Engineer: The target is a bacterial universal stress protein.

Target sequence: MPVPMEIRTILVPVDGGPPSEAAVRYALSLAQEERTTLVFCHVQVPVPGYVLDEPLPTGMNVESPEALAWWSAHVLERAQARAAQLGLNARTCSVRANPVRGILDVARAQGVDLIIMGTHGRHGAARALLGSVTEEVLRRANVPVLILPPAAPPRSSGNVDAEDPGALA

Starting binder: SLDFKLEADALYEKKTNKLIVSVQIDDKKIGFPSPQIVHIFDNVSKDIKDGDEITLEVDLGKYGKQTVTAKVKVKQ

Predicted starting complex, target first:
């Protein structure tokens, strides 16, 4: 029983953190000019301002719909710019939904062939939302899901490299 | 293109009539963690038997396509 897995349209859910960054890097490494379309999607879920990796515009309320939309656009523009630098075709989608539902709805609407996701493994309350998202997407997706395990554990010293782990996804 | 080590598993679950296919990719040569591709097929033939062999063509994008084989294990 042959089971072909042809990749033409790849969905990459992004939220700016390390698992999502790994997923973006892997998707960029797989994509071929003129054969592959990347779809970066961000599901807008209200988050406290302290989980953002870049400051909001001055005067913007961190819990407002305005901040959520700005962050969503920001995350997606960064991913799309990286694809453009490599000459790759990319689209972006921003949705307001439960994360699992948002990812699955975009996958169906965009006719994707593959979803690439990272996992956090063992992190606190924010981990709970992102870890279970990957598992549930896997169970409910009608397409293959490529799962990236966590990279080597971050050092416990709280490496304060400005581009690092507070810049979650 | 790089020659990746692929390992595939196939599990047919009779209760749900689902075939669960998993492909583990050893891509340490390009610096990524070993990713896993999982796909669940619904409404598969009920003629699937324990030990049936399936061949998967895995598209690794710009790294090319590779084939891997798995033997089906049937679960009640």
């Amino acid at each position: 029983m042959p089971v072909p897995m042809e990749i033409r349209t790849i969905l990459v859910p992004v939220d700016g953190g390390p698992p999502s960054e790994a997923a973006v890097r892997y998707a960029l490494s797989l994509a071929q000019e003129e054969r592959t379309t990347l779809v970066f999607c961000h599901v807008q879920v209200p988050v406290p301002g302290y989980v953002l990796d870049e400051p909001l515009p001055t005067g913007m309320n961190v819990e407002s719909p305005e901040a959520l939309a700005w962050w969503s656009a920001h995350v997606l523009e960064r991913a799309q710019a990286r694809a453009a630098q490599l000459g790759l075709n990319a689209r972006t989608c921003s949705v307001r939904a439960n994360p699992v539902r948002g990812i699955l709805d975009v996958a169906r609407a965009q006719g994707v062939d593959l979803i690439i996701m990272g996992t956090h493994g063992r992190h606190g309350a924010a981990r709970a939302l992102l870890g279970s998202v990957t598992e549930e997407v896997l169970r409910r997706a009608n397409v293959p899901v490529l799962i990236l395990p966590p990279a080597a554990p971050p050092r416990s010293s709280g490496n304060v490299d400005a581009e690092d782990p507070g810049a979650l996804a | 293109s790089l020659d990746f080590k692929l390992e595939a598993d196939a599990l047919y679950e009779k209760k749900t009539n689902k075939l669960i296919v998993s492909v583990q990719i050893d891509d340490k040569k390009i610096g990524f963690p070993s990713p896993q591709i999982v796909h669940i097929f619904d409404n598969v033939s009920k003629d699937i038997k324990d030990g049936d062999e399936i061949t998967l063509e895995v598209d690794l994008g710009k790294y090319g396509k590779q084939t891997v084989t798995a033997k089906v294990k049937v679960k009640q």

All structures and binding effects here are computed, not measured.

The first design makes L19F and I37F in the binder. L19 grazes target M1, and I37 rests against target L146. What happens?

Analyst: It is expected to be a much weaker binder. F19 has no lasting contact. F37 reaches target M5, L114, P144 and L146, but hydrogen bonds to target Y26 and L30 disappear. The ring may be too bulky, though either substitution could be responsible.

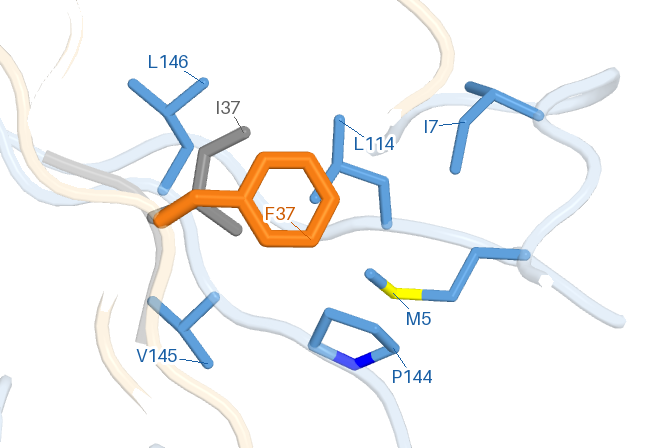
I37F near target M5, L114, P144 and L146, with the old side chain gray, the new one orange and target residues blue. These views use one predicted model apiece and draw its polar contacts as dashes; a bond that most other predictions lack is treated as absent in the text.

Engineer: What about P33V and H39F? P33 lies against target P149, and H39 against target V143 and P144.

Analyst: The pair is expected to reduce affinity. V33 keeps P149, while F39 trades V143 for target M5. Losing proline's rigidity or histidine's polarity might matter.

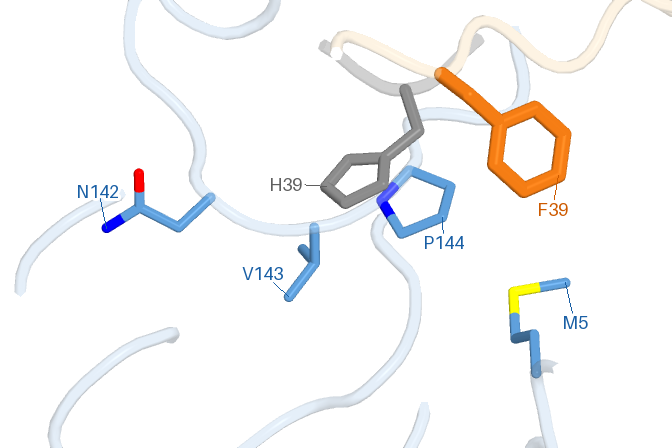
H39F beside target M5, V143 and P144.

Engineer: Next come D27I and P33F. D27 hydrogen-bonds to target Y26, and P33 meets target P149.

Analyst: A weaker binder is expected. I27 loses that bond, and F33 leaves P149 for target A22, R25, L148 and A151. Both proline replacements accompany setbacks, so this loop may prefer its stiffness.

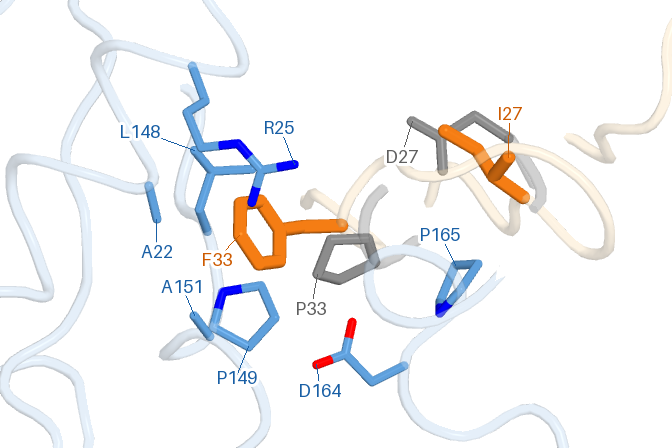
P33F and D27I with target A22, R25, L148 and A151.

Engineer: And P35A, V38I and F41Y? P35 touches target Y26, L146 and L148. V38 touches target L138 and I147 and pairs backbones with V145. F41 contacts target V3.

Analyst: These are expected to enhance affinity, and all three enter the baseline. A35 loses L148, while I38 and Y41 keep their partners. Binder H39 gains target N142, and binder D27 loses its bond. Isoleucine may fill the hydrophobic site better while still suiting a strand, but no substitution can be credited alone.

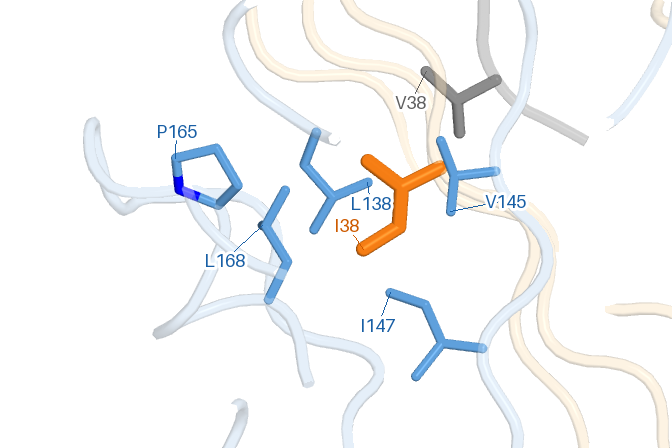
V38I among target L138, V145 and I147.

Engineer: How do L11I and A35T fare? L11 has no steady target contact, and A35 sits against target Y26 and L146.

Analyst: This design is expected to be a much weaker binder, with no reliable placement on the target. Threonine's polar branch may fit poorly there, or I11 may disturb the binder's fold.

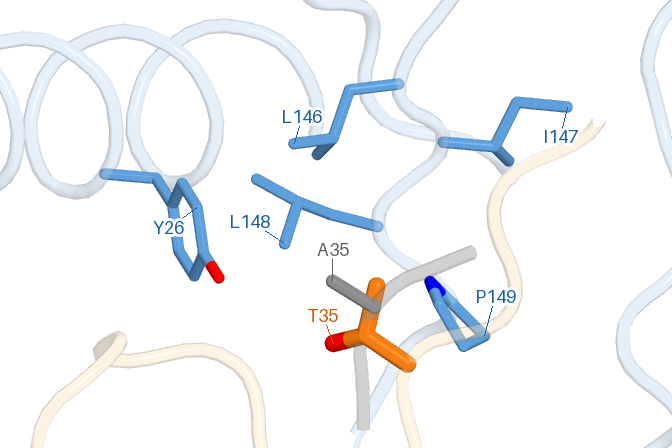
A35T overlaid on the baseline, near target Y26 and L146.

Engineer: Consider E13S with I37F. E13 is outside the interface, and I37 contacts target L146.

Analyst: Affinity is expected to fall sharply, and the binding mode becomes uncertain. F37 is shared by two large setbacks, which strengthens the suspicion that its ring is too big.

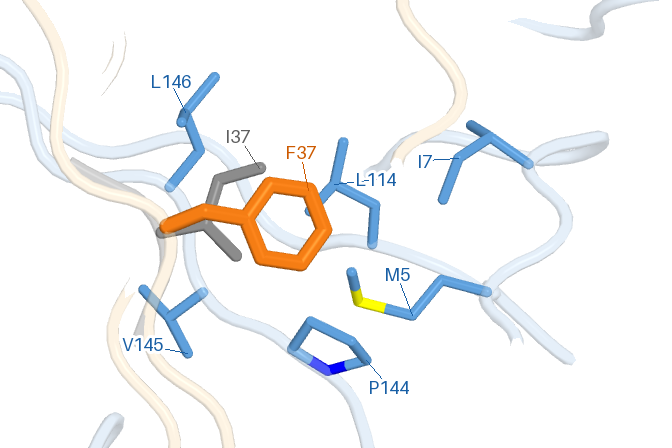
I37F near target M5, L114 and L146.

Engineer: What of D9N, S34D and Q36L? D9 makes no steady contact, S34 brushes target P149, and Q36 pairs backbones with target I147.

Analyst: They are expected to reduce affinity. N9 stays clear, D34 skims target L148 and P149, and L36 keeps the pairing, but binder H39 loses target N142. A charge beside nonpolar residues might be unfavorable.

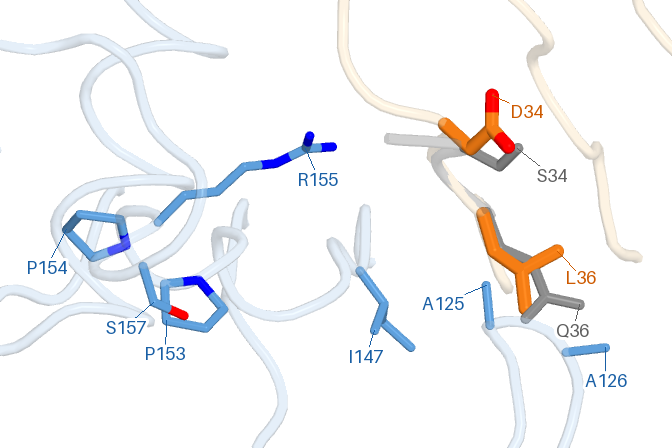
Q36L and S34D with target I147, P153 and R155.

Engineer: Take A35W and I40M. A35 touches target Y26 and L146, while I40 grazes target L138 and R139.

Analyst: A far weaker binder is expected, and the predicted pose is unreliable. Tryptophan plausibly overfills alanine's space, although methionine may contribute.

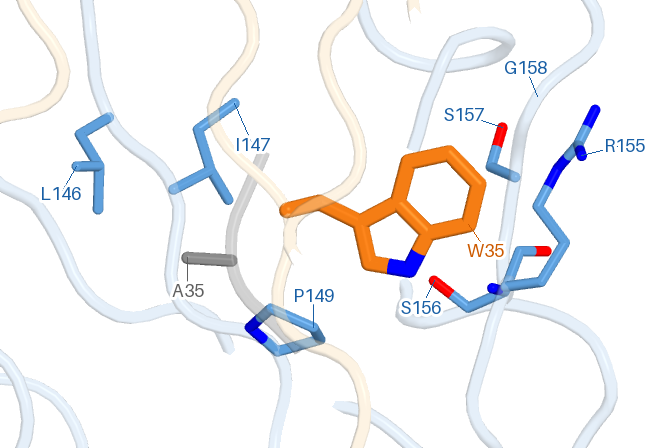
A35W overlaid on the baseline, near target L146, I147 and P149.

Engineer: And I30V with L60G? I30 has no lasting target contact, and L60 only brushes target L30.

Analyst: These are expected to reduce affinity greatly. V30 stays clear and G60 still brushes L30, but binder K62 loses target S29 and its backbone bond to L30. Glycine may loosen the strand leading into that loop.

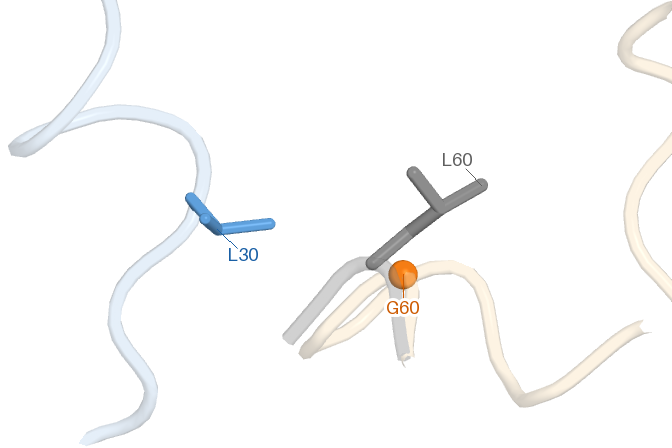
L60G beside target L30.

Engineer: Now S34I, E57Y and K75M. S34 grazes target P149, E57 grazes target V3 and M5, and K75 has no steady partner.

Analyst: Affinity is expected to stay about the same, so the baseline stands. I34 and M75 add nothing. Y57 meets target P4 and bonds to target M5's backbone, while binder D59 loses target I7. Gains and losses may cancel.

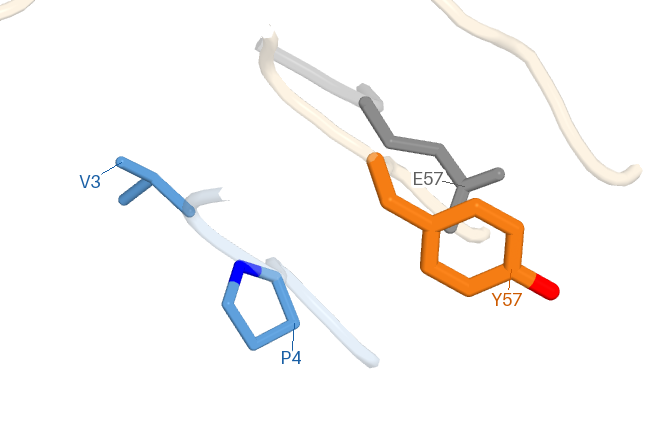
E57Y beside target V3 and P4.

Engineer: What about E7Y, L11W and I37H? Of these, only I37 holds a target contact, with L146.

Analyst: The design is expected to be a much weaker binder, without a dependable pose. A polar ring may suit that hydrophobic site poorly, but the other substitutions could disrupt folding.

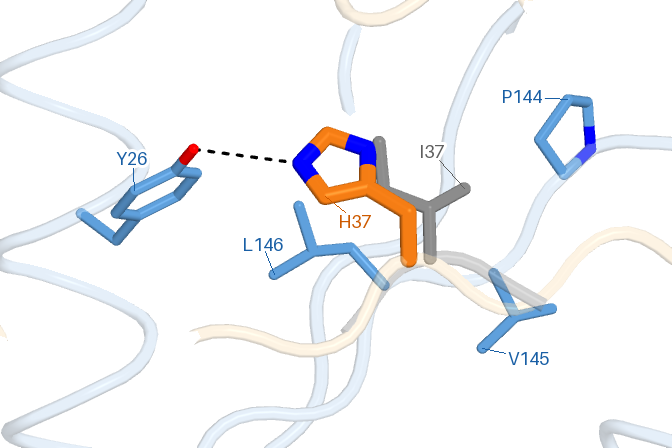
I37H near target P144, V145 and L146.

Engineer: Then A10F, L19S and I38L? A10 and L19 lack steady target contacts. I38 touches target L138 and I147 and pairs with V145.

Analyst: A large drop in affinity is expected, and no convincing complex emerges. Leucine favors strands less than valine or isoleucine, though the accompanying changes might damage the fold.

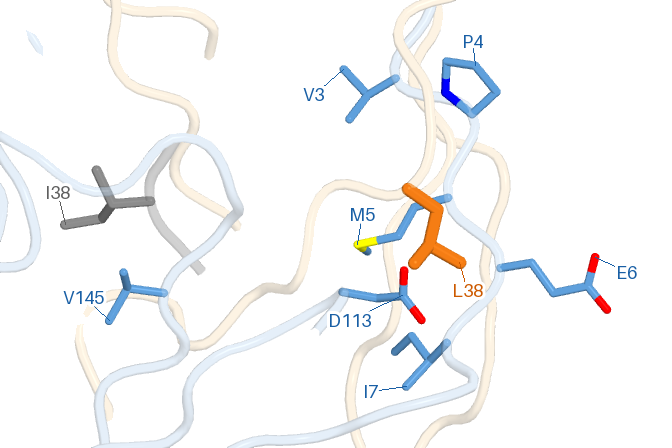
I38L overlaid on the baseline, with target M5, I7 and V145.

Engineer: How about D26W, E57F and Y63S? D26 is off the interface, E57 skims target V3 and M5, and Y63 leans on target L30.

Analyst: A weaker binder is expected. The pose shifts, F57 meets target P2, and neither W26 nor S63 holds a contact. Serine probably cannot replace the ring's cover of L30.

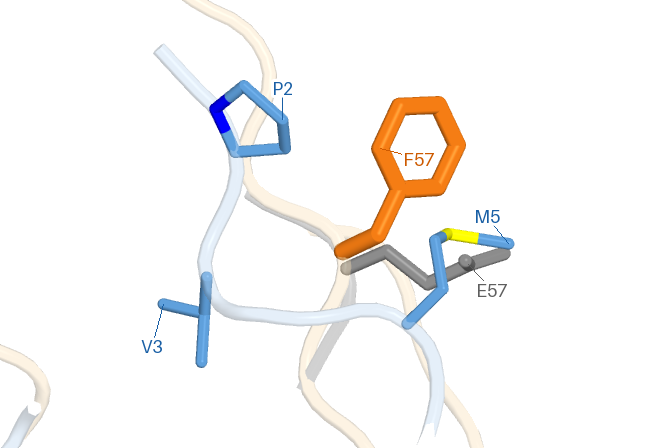
E57F near target P2, V3 and M5.

Engineer: Next are A35E and N43K. A35 contacts target Y26 and L146, and N43 has no lasting partner.

Analyst: They are expected to reduce affinity severely, leaving the pose uncertain. Burying glutamate against those residues would be costly, though its effect isn't isolated.

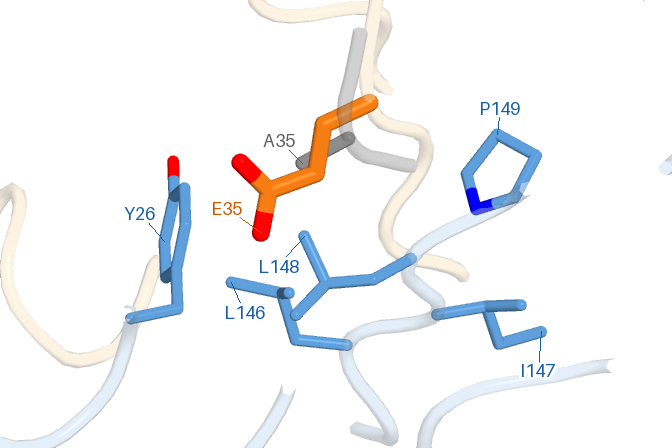
A35E overlaid on the baseline, near target Y26, L146 and L148.

Engineer: And I20W with T55Y? I20 makes no steady contact, while T55 lightly touches target M1, P2 and V3.

Analyst: This is expected to be a weaker binder. W20 grazes target R139, and Y55 lies against P2 and bonds to V3's backbone. Those contacts don't explain the decline.

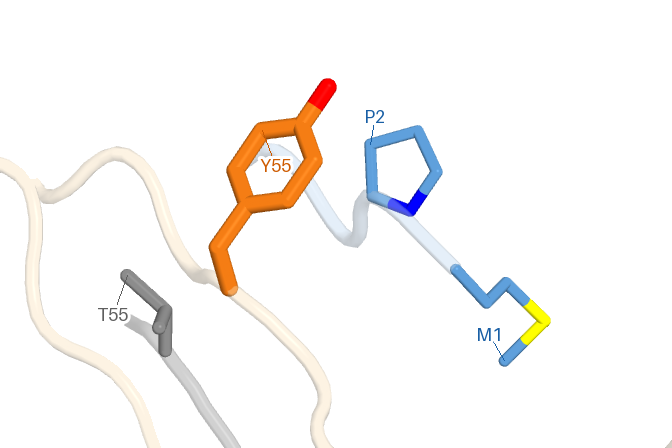
T55Y beside target M1 and P2.

Engineer: What do I30D and A35P do? I30 has no steady partner, and A35 touches target Y26 and L146.

Analyst: A stronger binder is expected, and both join the baseline. D30 brushes Y26, and the restored P35 regains target L148. Binder K62 gains a hydrogen bond to target S29, while binder D59 loses target I7. Proline may brace the loop, but an earlier gain came with its removal, so D30 may matter too.

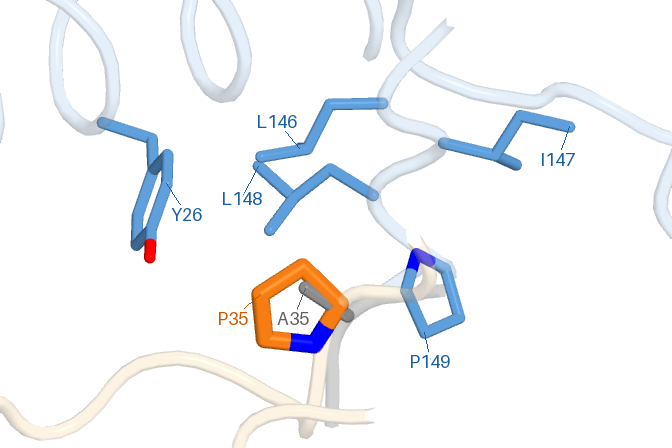
A35P with target Y26, L146 and L148.

Engineer: Consider P35F and V58A. P35 touches target Y26, L146 and L148, and V58 touches target M5.

Analyst: The result is expected to be a much weaker binder. Both positions keep their partners, but binder K62 loses target S29. Crowding at binder position 35 or thinner packing at 58 could be responsible.

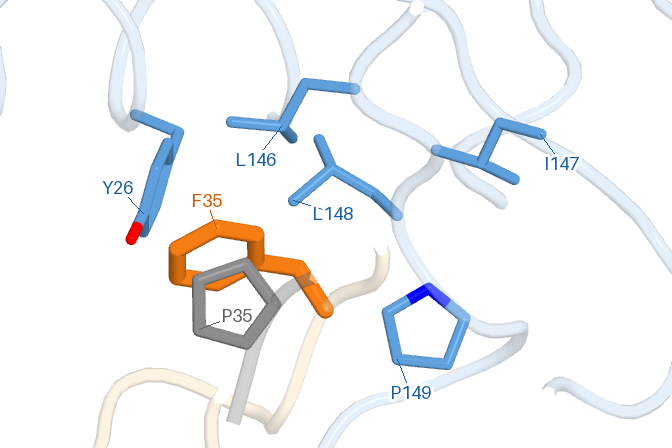
P35F with target Y26, L146 and L148.

Engineer: What about D9N and D59E? D9 has no steady contact. D59 pairs backbones with target M5 and lies against the similarly charged target E6.

Analyst: These are expected to enhance affinity, and both are kept. N9 stays clear. E59 retains those contacts, adds a backbone bond to target I7 and forms a salt bridge with target R35. Binder L60 now nestles against target I7 and L30. Glutamate's longer reach is the likely reason, though N9 may contribute.

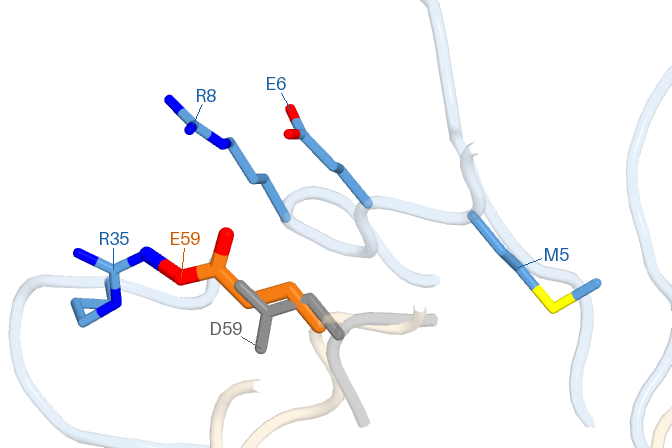
D59E with target M5, E6, R8 and R35.

Engineer: Which design is best overall?

Analyst: That one, carrying D9N, I30D, V38I, F41Y and D59E. It has a confidently modelled interface and is expected to be a much stronger binder than the start.

Final binder: SLDFKLEANALYEKKTNKLIVSVQIDDKKDGFPSPQIIHIYDNVSKDIKDGDEITLEVELGKYGKQTVTAKVKVKQ

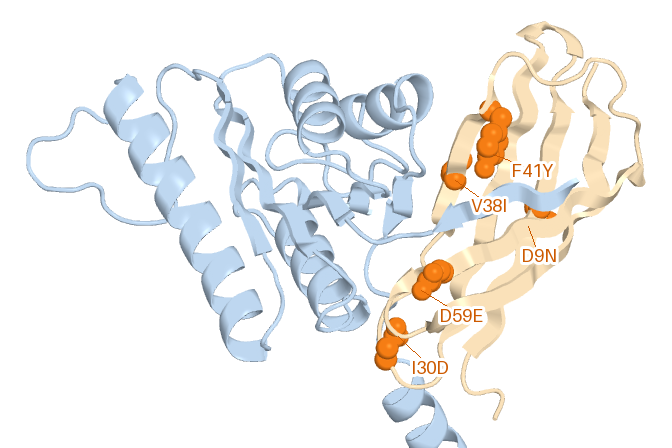
The final complex, with the target pale blue, the binder pale orange and side chains that differ from the start as orange spheres.

Engineer: What does this target want from a binder?

Analyst: The predictions favor two paired strands: binder residues 36 and 38 along target I147 and V145, and binder 55, 57 and 59 along target V3, M5 and I7. They favor isoleucine at binder 37 and 38, against target L146 and L138, and glutamate at 59, reaching target R35. Binder F32 and P33 cover target Y26 and P149, while binder L60, K62 and Y63 gather around target L30.

Binder position 35 appears to need something compact and nonpolar, proline or alanine. Avoid bulky or polar groups there, rings at 37, and trimming 58, 60 or 63. Since substitutions always come in groups, each preference remains an inference.